# Fitting a nanobody to the glycine-rich loop of KhpA

A lone arginine stands among the glycines of a short loop in KhpA, an RNA-binding protein from the Terrabacteria group. That loop, its flanking helices and a neighboring strand make up the site for this nanobody. All structures and binding effects described here are computed, and none is measured.

Target sequence: MKELIEYLVKELVSQPEAVTVTHEKSHQGDVYEIHVAPPDAGKVIGRGGKVANSLRTLVKAAVSKTHGRASVEIVTD

Starting nanobody: EVQLLESGGGLVQPGGSLRLSCAASGRTLDIYQMGWFRQAPGKGREFVATIYWSDGSTYYGDSVKGRFTISRDNSKNTAYLQMNSLRAEDTAVYYCAAIIIARLPGGRKKYSQYWGQGTQVTVSS

A model of the two together, with the target as the first chain:
């Protein structure tokens, strides 16, 4: 999952070399943090959050097979 | 916690107008965007409009361009959607969405999205 998110995000941004995705497990489920360069935040979020919402839908669909919970957060420096 | 207080929906005839409001509550909010999505029965959520808080720039879905206008009141953390020339296909539940920036240690920023509970808009002759 982490590698898929990295691939998709790298296609959206102007600085793909700055993209990293971290994955943490917690009692509440999986947390994926998408790290991008500051000018790229808008590209990953999109107008109204439309792009980020699509990424969240993809991740939630993937973890539902294992009855897991997941969240996706976008982080910049 | 951030809460979104929505108002302004209702029943209106085709060609009529409504104005939606969405107020974000919370101390010291750093708003990135506020806007609306809508969902008609049996359909997915459709992007309607957004306004960027930093420069006030606005963007609209193709189906509402020229008829809807989004605006903001920075001092009230409130966005407004003026809906003119309403049509039957505009009938939907309208959901306010806000994207809020949280500042993290090390100068990092986290972008989180919050949703209102939805406001019914019905356009019927």
């Amino acid at each position: 999952m982490k590698e898929l998110i990295e691939y998709l995000v790298k296609e959206l941004v102007s600085q793909p070399e700055a993209v990293t995705v971290t994955h943490e497990k917690s009692h509440q489920g999986d947390v994926y943090e998408i790290h991008v360069a500051p000018p790229d935040a808008g590209k990953v979020i999109g107008r109204g959050g439309k792009v980020a919402n699509s990424l969240r839908t993809l991740v939630k669909a993937a973890v539902s097979k294992t009855h897991g919970r997941a969240s996706v957060e976008i982080v910049t420096d | 916690e951030v809460q979104l207080l929505e108002s302004g929906g209702g029943l209106v005839q085709p060609g009529g107008s409504l104005r939606l409001s969405c107020a974000a509550s919370g101390r010291t909010l750093d708003i990135y965007q506020m806007g609306w999505f809508r969902q008609a029965p049996g359909k997915g959520r459709e992007f309607v409009a957004t306004i960027y808080w930093s420069d006030g720039s606005t963007y609209y879905g193709d189906s509402v361009k020229g008829r809807f206008t989004i605006s903001r009141d920075n001092s009230k953390n409130t966005a407004y959607l003026q809906m003119n020339s309403l049509r039957a296909e505009d009938t939907a539940v309208y959901y306010c969405a806000a994207i809020i920036i949280a500042r993290l240690p090390g100068g990092r920023k986290k972008y989180s999205q919050y949703w209102g509970q939805g406001t019914q808009v019905t356009v019927s002759s």

Numbering runs sequentially along each chain, with no antibody scheme. At the start, the nanobody's CDR1, CDR2 and framework gather around the target's G46–G49 loop and its arginine, R47, while CDR3 runs along the target's E73–T76 strand. Each step makes one or more replacements in the baseline, the best nanobody so far.

## Step 1: T28N

The nanobody's T28, in CDR1, has no lasting contact with the target. T28N may leave the binder about as potent as the baseline, by prediction. Asparagine makes no lasting contact either, so the exchange of small polar residues presumably goes unnoticed. The baseline stands.

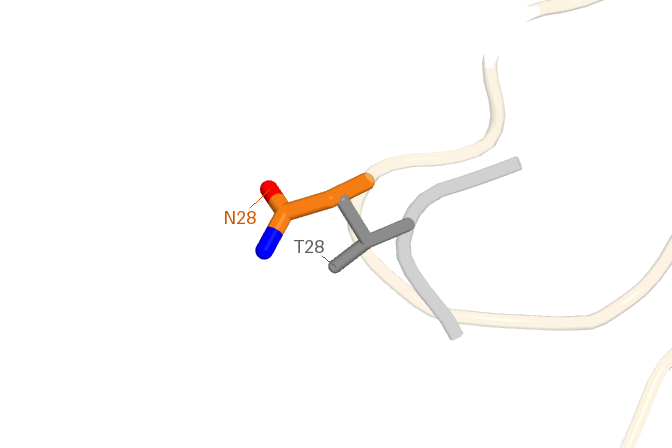
T28N, with no target residue near enough to draw; close-ups show the old side chain in gray, the new in orange and target residues in blue. In every panel, a dashed line is a polar contact in that particular model; the text follows the consensus of the predictions, so the two can differ.

## Step 2: Y59E

The nanobody's Y59, in CDR2, lies against the target's R47. Y59E probably improves predicted binding, and becomes the baseline.

Glutamate also lies against R47, while the nanobody's Q33 gains contact with target G48, and its I99 with target I45 and G49. An acid beside arginine is attractive chemistry, but no salt bridge appears here. Shedding the large ring may simply let the loop seat better.

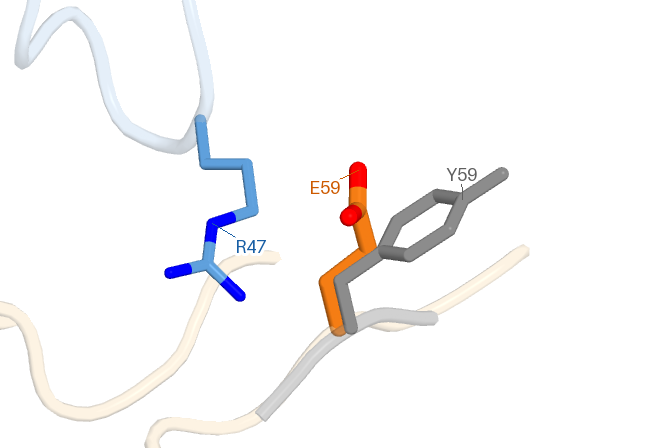
Y59E beside the target's R47.

## Step 3: T50Y+E59L+R108K

In CDR2, T50 grazes the target's R47 and G48, and E59 rests on R47. In CDR3, R108 touches target V75 and D77. One would expect this variant to bind far more weakly than the baseline, and it is dropped.

Y50 presses on both loop residues and L59 keeps R47, but K108 retains only V75. The nanobody's Q33 loses its hydrogen bond to target G46, and framework F37 loses target G48 and K50. The tyrosine may push the loop out of place, though no replacement can be blamed individually.

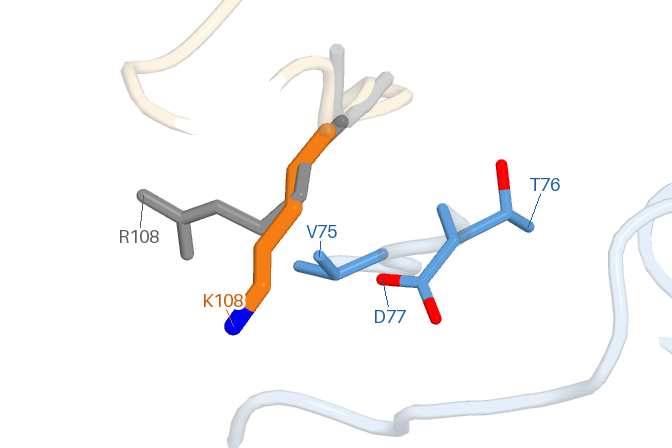
R108K with the target's V75, T76 and D77.

## Step 4: T50A

The nanobody's T50 only brushes the target's R47 and G48. With T50A, the binder should bind less avidly than the baseline in the prediction, so threonine stays.

Alanine keeps just a faint touch on target G48, and the nanobody's I99 loses target G49. Threonine may be about the right size to support the loop, which would also fit the previous step.

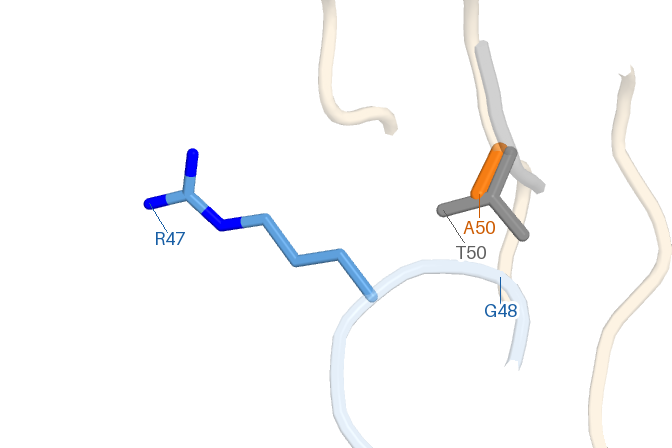
T50A next to the target's R47 and G48.

## Step 5: Y52F

The nanobody's Y52, in CDR2, makes glancing contact with the target's R47. The Y52F variant is likely to have lower predicted avidity than the baseline, and is set aside. Phenylalanine holds no lasting contact with the target. Only the hydroxyl has gone, which suggests that a polar group is useful here.

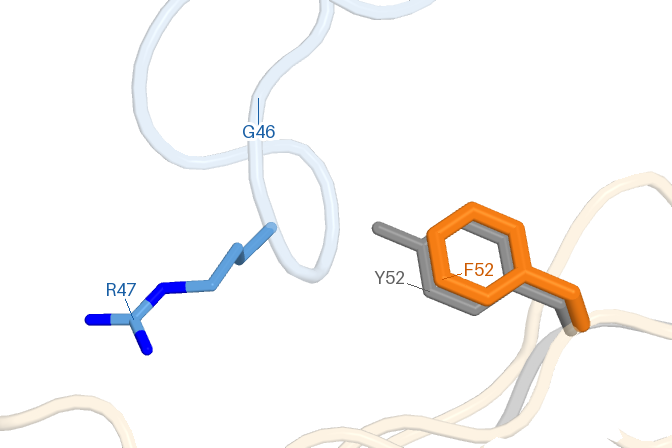
Y52F near the target's G46 and R47.

## Step 6: Q33S+K109Y+Y111E

Q33, in CDR1, hydrogen-bonds to the backbone of target G46 and G48. In CDR3, K109 and Y111 pair backbone to backbone with target T76 and I74, and the Y111 ring nestles against target A41, I45 and I74. Of the baseline and this variant, the better predicted binder is the baseline, by a wide margin.

The variant cannot be placed reliably on the target, so its contacts are unknown. Serine is probably too short to reach the loop, and glutamate is ill suited to a hydrophobic patch, but this step cannot separate the effects.

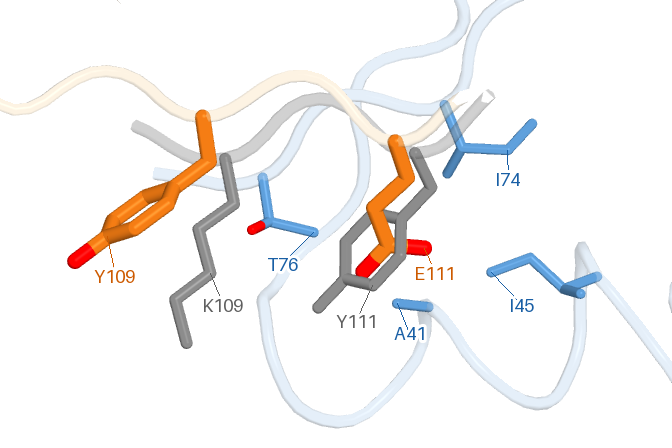
Y111E+K109Y laid onto the earlier design's pose, with the target's A41, I45, I74 and T76.

## Step 7: Y52M+L104F+S112G

The nanobody's Y52 skims target R47, while in CDR3 L104 skims target V75 and S112 hydrogen-bonds to target E73. Together these replacements may render the binder less potent than the baseline, as computed, and none is kept.

None of the new residues holds a contact. Salt bridges form from the nanobody's E59, R108 and K110 to the target's R47, D77 and E33, respectively. However, R108 and K110 lose their packing with target D77 and E73, and the nanobody's Q113 loses its hydrogen bond to target G48. Exposed charge pairs apparently fail to repay the losses.

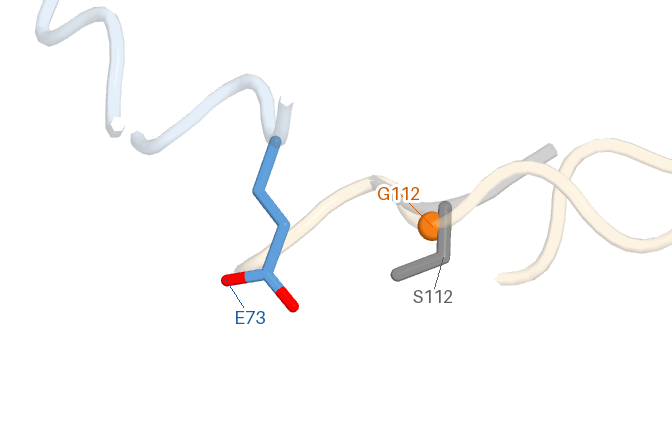
S112G beside the target's E73.

## Step 8: R108T+S112R+Q113T

All these positions are in CDR3. R108 lies against target V75 and D77, S112 hydrogen-bonds to target E73, and Q113 to the backbone of target G48 and G49. The combination probably impairs predicted binding severely, and the baseline is unchanged.

No dependable binding geometry emerges. Shortening two long side chains while enlarging a small one plausibly spoils the fit of CDR3, though the individual contributions are unknown.

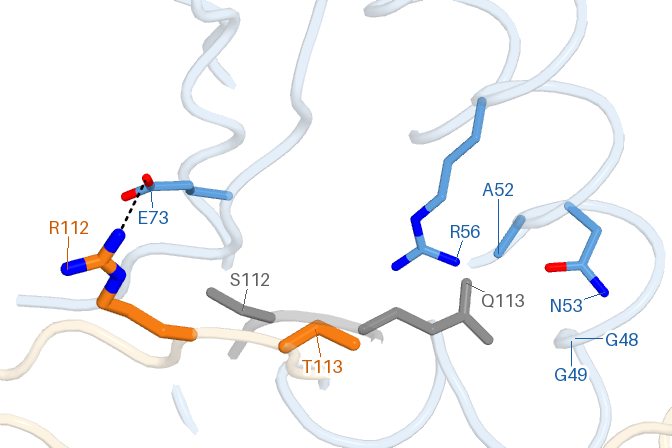
Q113T+S112R with the target's G48, G49, A52, N53, R56 and E73.

## Step 9: Y52H

The nanobody's Y52 sits at the fringe of the target's R47. One would expect the Y52H variant to bind about as tightly as the baseline, so tyrosine remains.

Histidine makes no persistent contact, and the nanobody's Q33 loses its packing against target G48. Since phenylalanine also gives up R47 yet fares worse, contacts do not explain the difference. A polar ring may just suit this position better than a nonpolar side chain.

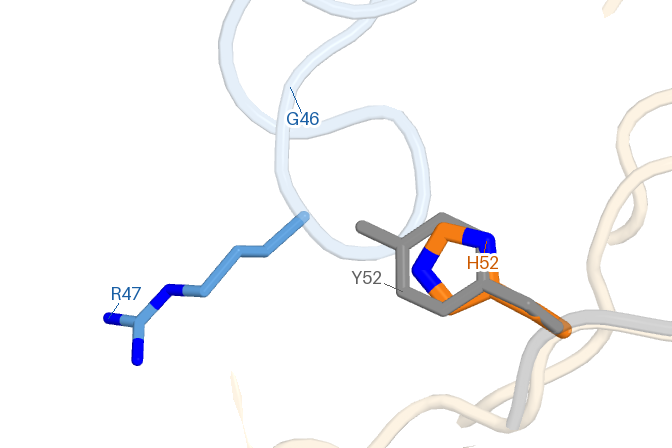
Y52H near the target's G46 and R47.

## Step 10: I99T

The nanobody's I99, early in CDR3, touches the target's I45 and G49. The binder with I99T should bind more avidly than the baseline, according to the prediction, and takes its place.

Threonine keeps I45 and releases G49. The nanobody's Q113 gives up its contacts with target G48 and G49, hydrogen bonds included, and settles against target A52. A smaller, more polar branched residue may sit more comfortably by the loop backbone, although the contacts alone do not account for the gain.

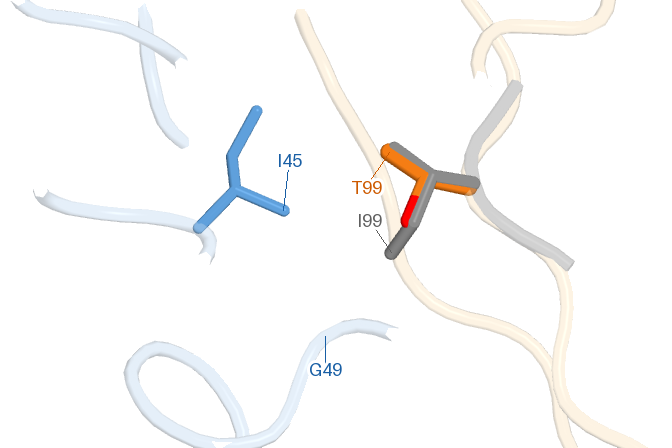
I99T with the target's I45 and G49.

## Step 11: E59W

The nanobody's E59 rests against the target's R47. The E59W variant is likely to bind less avidly than the baseline in the model, and glutamate stays.

Tryptophan still meets R47, and the nanobody's T50 now lies firmly against target R47 and G48. Aromatic rings often stack well with arginine, but both tyrosine and tryptophan trail glutamate here, suggesting that a large ring is unwelcome.

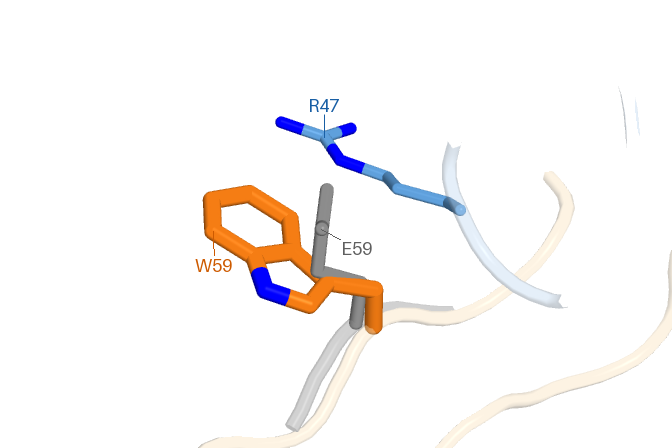
E59W beside the target's R47.

## Step 12: Q33T

The nanobody's Q33 lies against target G48 and hydrogen-bonds to the backbone of G46 and G48. Between the baseline and Q33T, the baseline is by far the better predicted binder, and it is retained.

Threonine holds no contact, and the nanobody's T99 and Q113 lose target I45 and A52. Glycines leave their backbone exposed, and glutamine seems to have the reach and the amide to grip it. That would fit the serine in step 6 too.

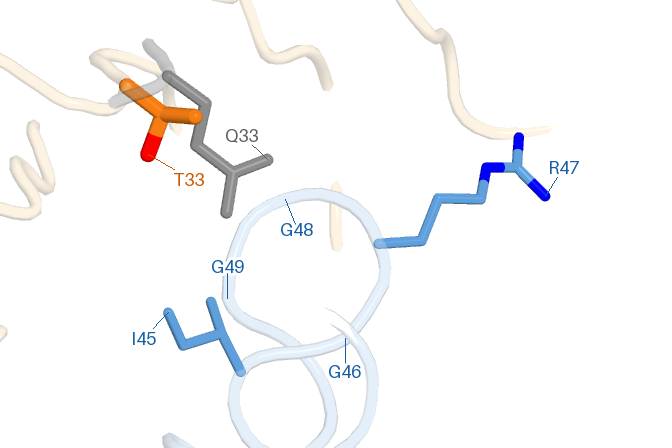
Q33T with the target's I45, G46, R47, G48 and G49.

## Step 13: D30R+E59P+L104I

The nanobody's D30, in CDR1, has no lasting target contact, its E59 meets target R47, and its L104 grazes target V75. These replacements may render the binder more potent by prediction, and all are carried forward in the new baseline.

R30 is likewise out of contact, P59 lies against R47, and I104 still grazes V75. The nanobody's R108 gains packing with target V75. With so little changed, the contacts offer no clear explanation and no single replacement earns the credit, but position 59 evidently need not be acidic.

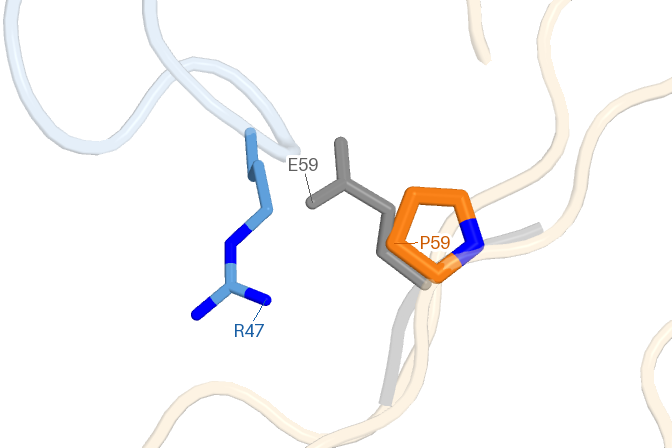
E59P beside the target's R47.

## Step 14: P59H

The nanobody's P59 sits against the target's R47. P59H probably makes little difference to predicted binding, and proline stays.

Histidine keeps that contact and adds a hydrogen bond to R47, which the nanobody's T50 also meets more closely. The smaller ring seems tolerable, while the hydrogen bond may do little more than replace one to water.

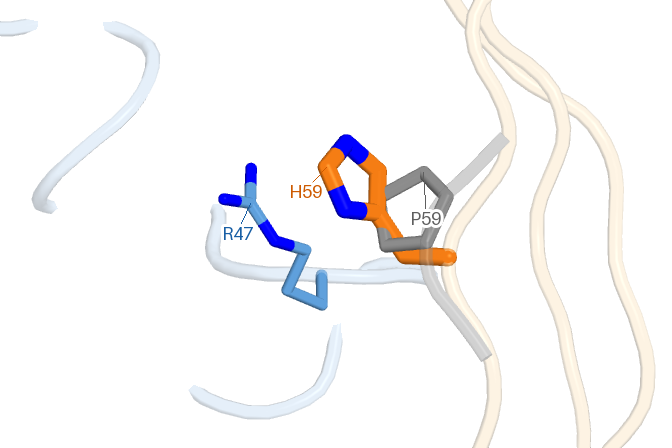
P59H beside the target's R47.

## Step 15: Y111R

The nanobody's Y111 covers the target's A41, I45 and I74 and pairs with the I74 backbone. One would expect Y111R to bind far more weakly than the baseline, so it is discarded.

The variant has no trustworthy placement on the target. A flexible, charged side chain is probably a poor match for this hydrophobic patch, as may also be true of the glutamate in step 6.

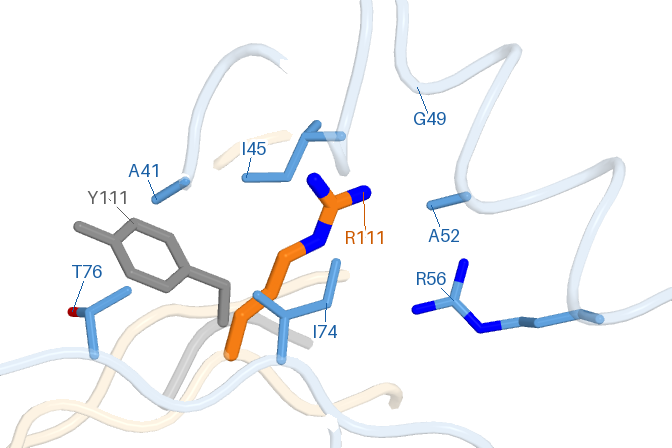
Y111R with the target's A41, I45, G49, A52, R56, I74 and T76.

## Step 16: Y111F

Again the nanobody's Y111 starts with its ring against target A41, I45 and I74. With Y111F, the binder should match the baseline's predicted avidity fairly closely, and tyrosine is kept.

Phenylalanine preserves those contacts and the backbone hydrogen bond to target I74. The ring appears to do the work, with the hydroxyl dispensable.

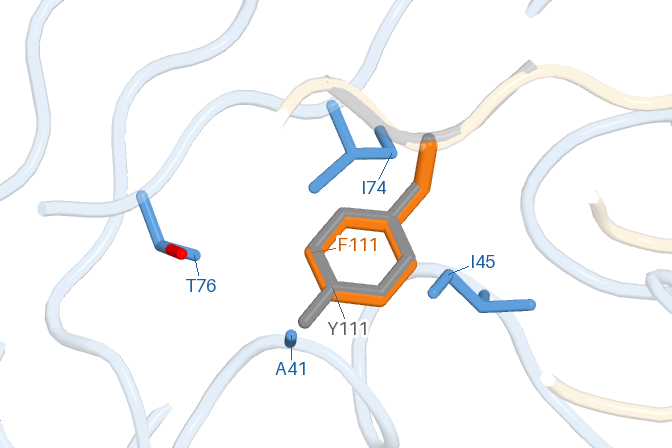
Y111F with the target's A41, I45, I74 and T76.

## What the target wants

The best design is that of step 13, carrying D30R+Y59P+I99T+L104I relative to the start. It is predicted to bind far better than the starting nanobody, with a confidently modelled interface.

Final nanobody: EVQLLESGGGLVQPGGSLRLSCAASGRTLRIYQMGWFRQAPGKGREFVATIYWSDGSTPYGDSVKGRFTISRDNSKNTAYLQMNSLRAEDTAVYYCAATIIARIPGGRKKYSQYWGQGTQVTVSS

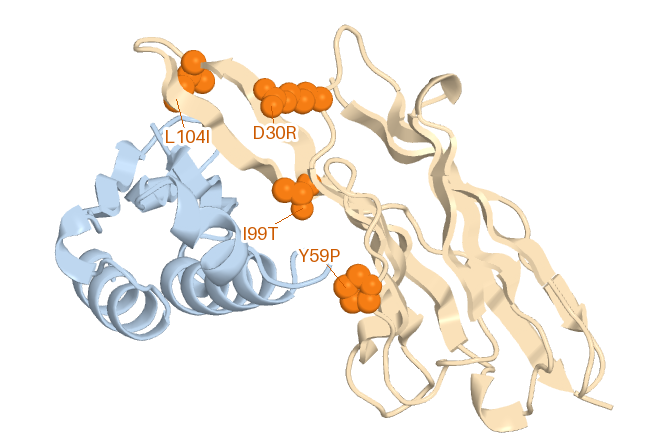
The final complex, with the target in pale blue, the binder in pale orange and side chains that differ from the start as orange spheres.

The predictions favor a binder that holds both the loop and the strand. The clearest needs are glutamine at nanobody position 33, reaching the backbone of target G46 and G48, and tyrosine or phenylalanine at 111, covering target A41, I45 and I74. Along the target strand, the nanobody's K109 and Y111 pair through the backbone, with R108, K110 and S112 adding side-chain contacts. Its framework F37 and F47 cradle the loop, and Q113 and W115 meet the helix at target A52 and N53.

Around the target's R47 and I45, the predictions prefer modest side chains on the nanobody: threonine at 50 and 99, and proline or histidine at 59. Position 52 does best with a polar ring. They argue against shortening Q33, putting a charge at 111, placing a large aromatic at 59, trimming T50 to alanine or stripping the hydroxyl from Y52. Extra salt bridges or hydrogen bonds do not by themselves bring better predicted binding.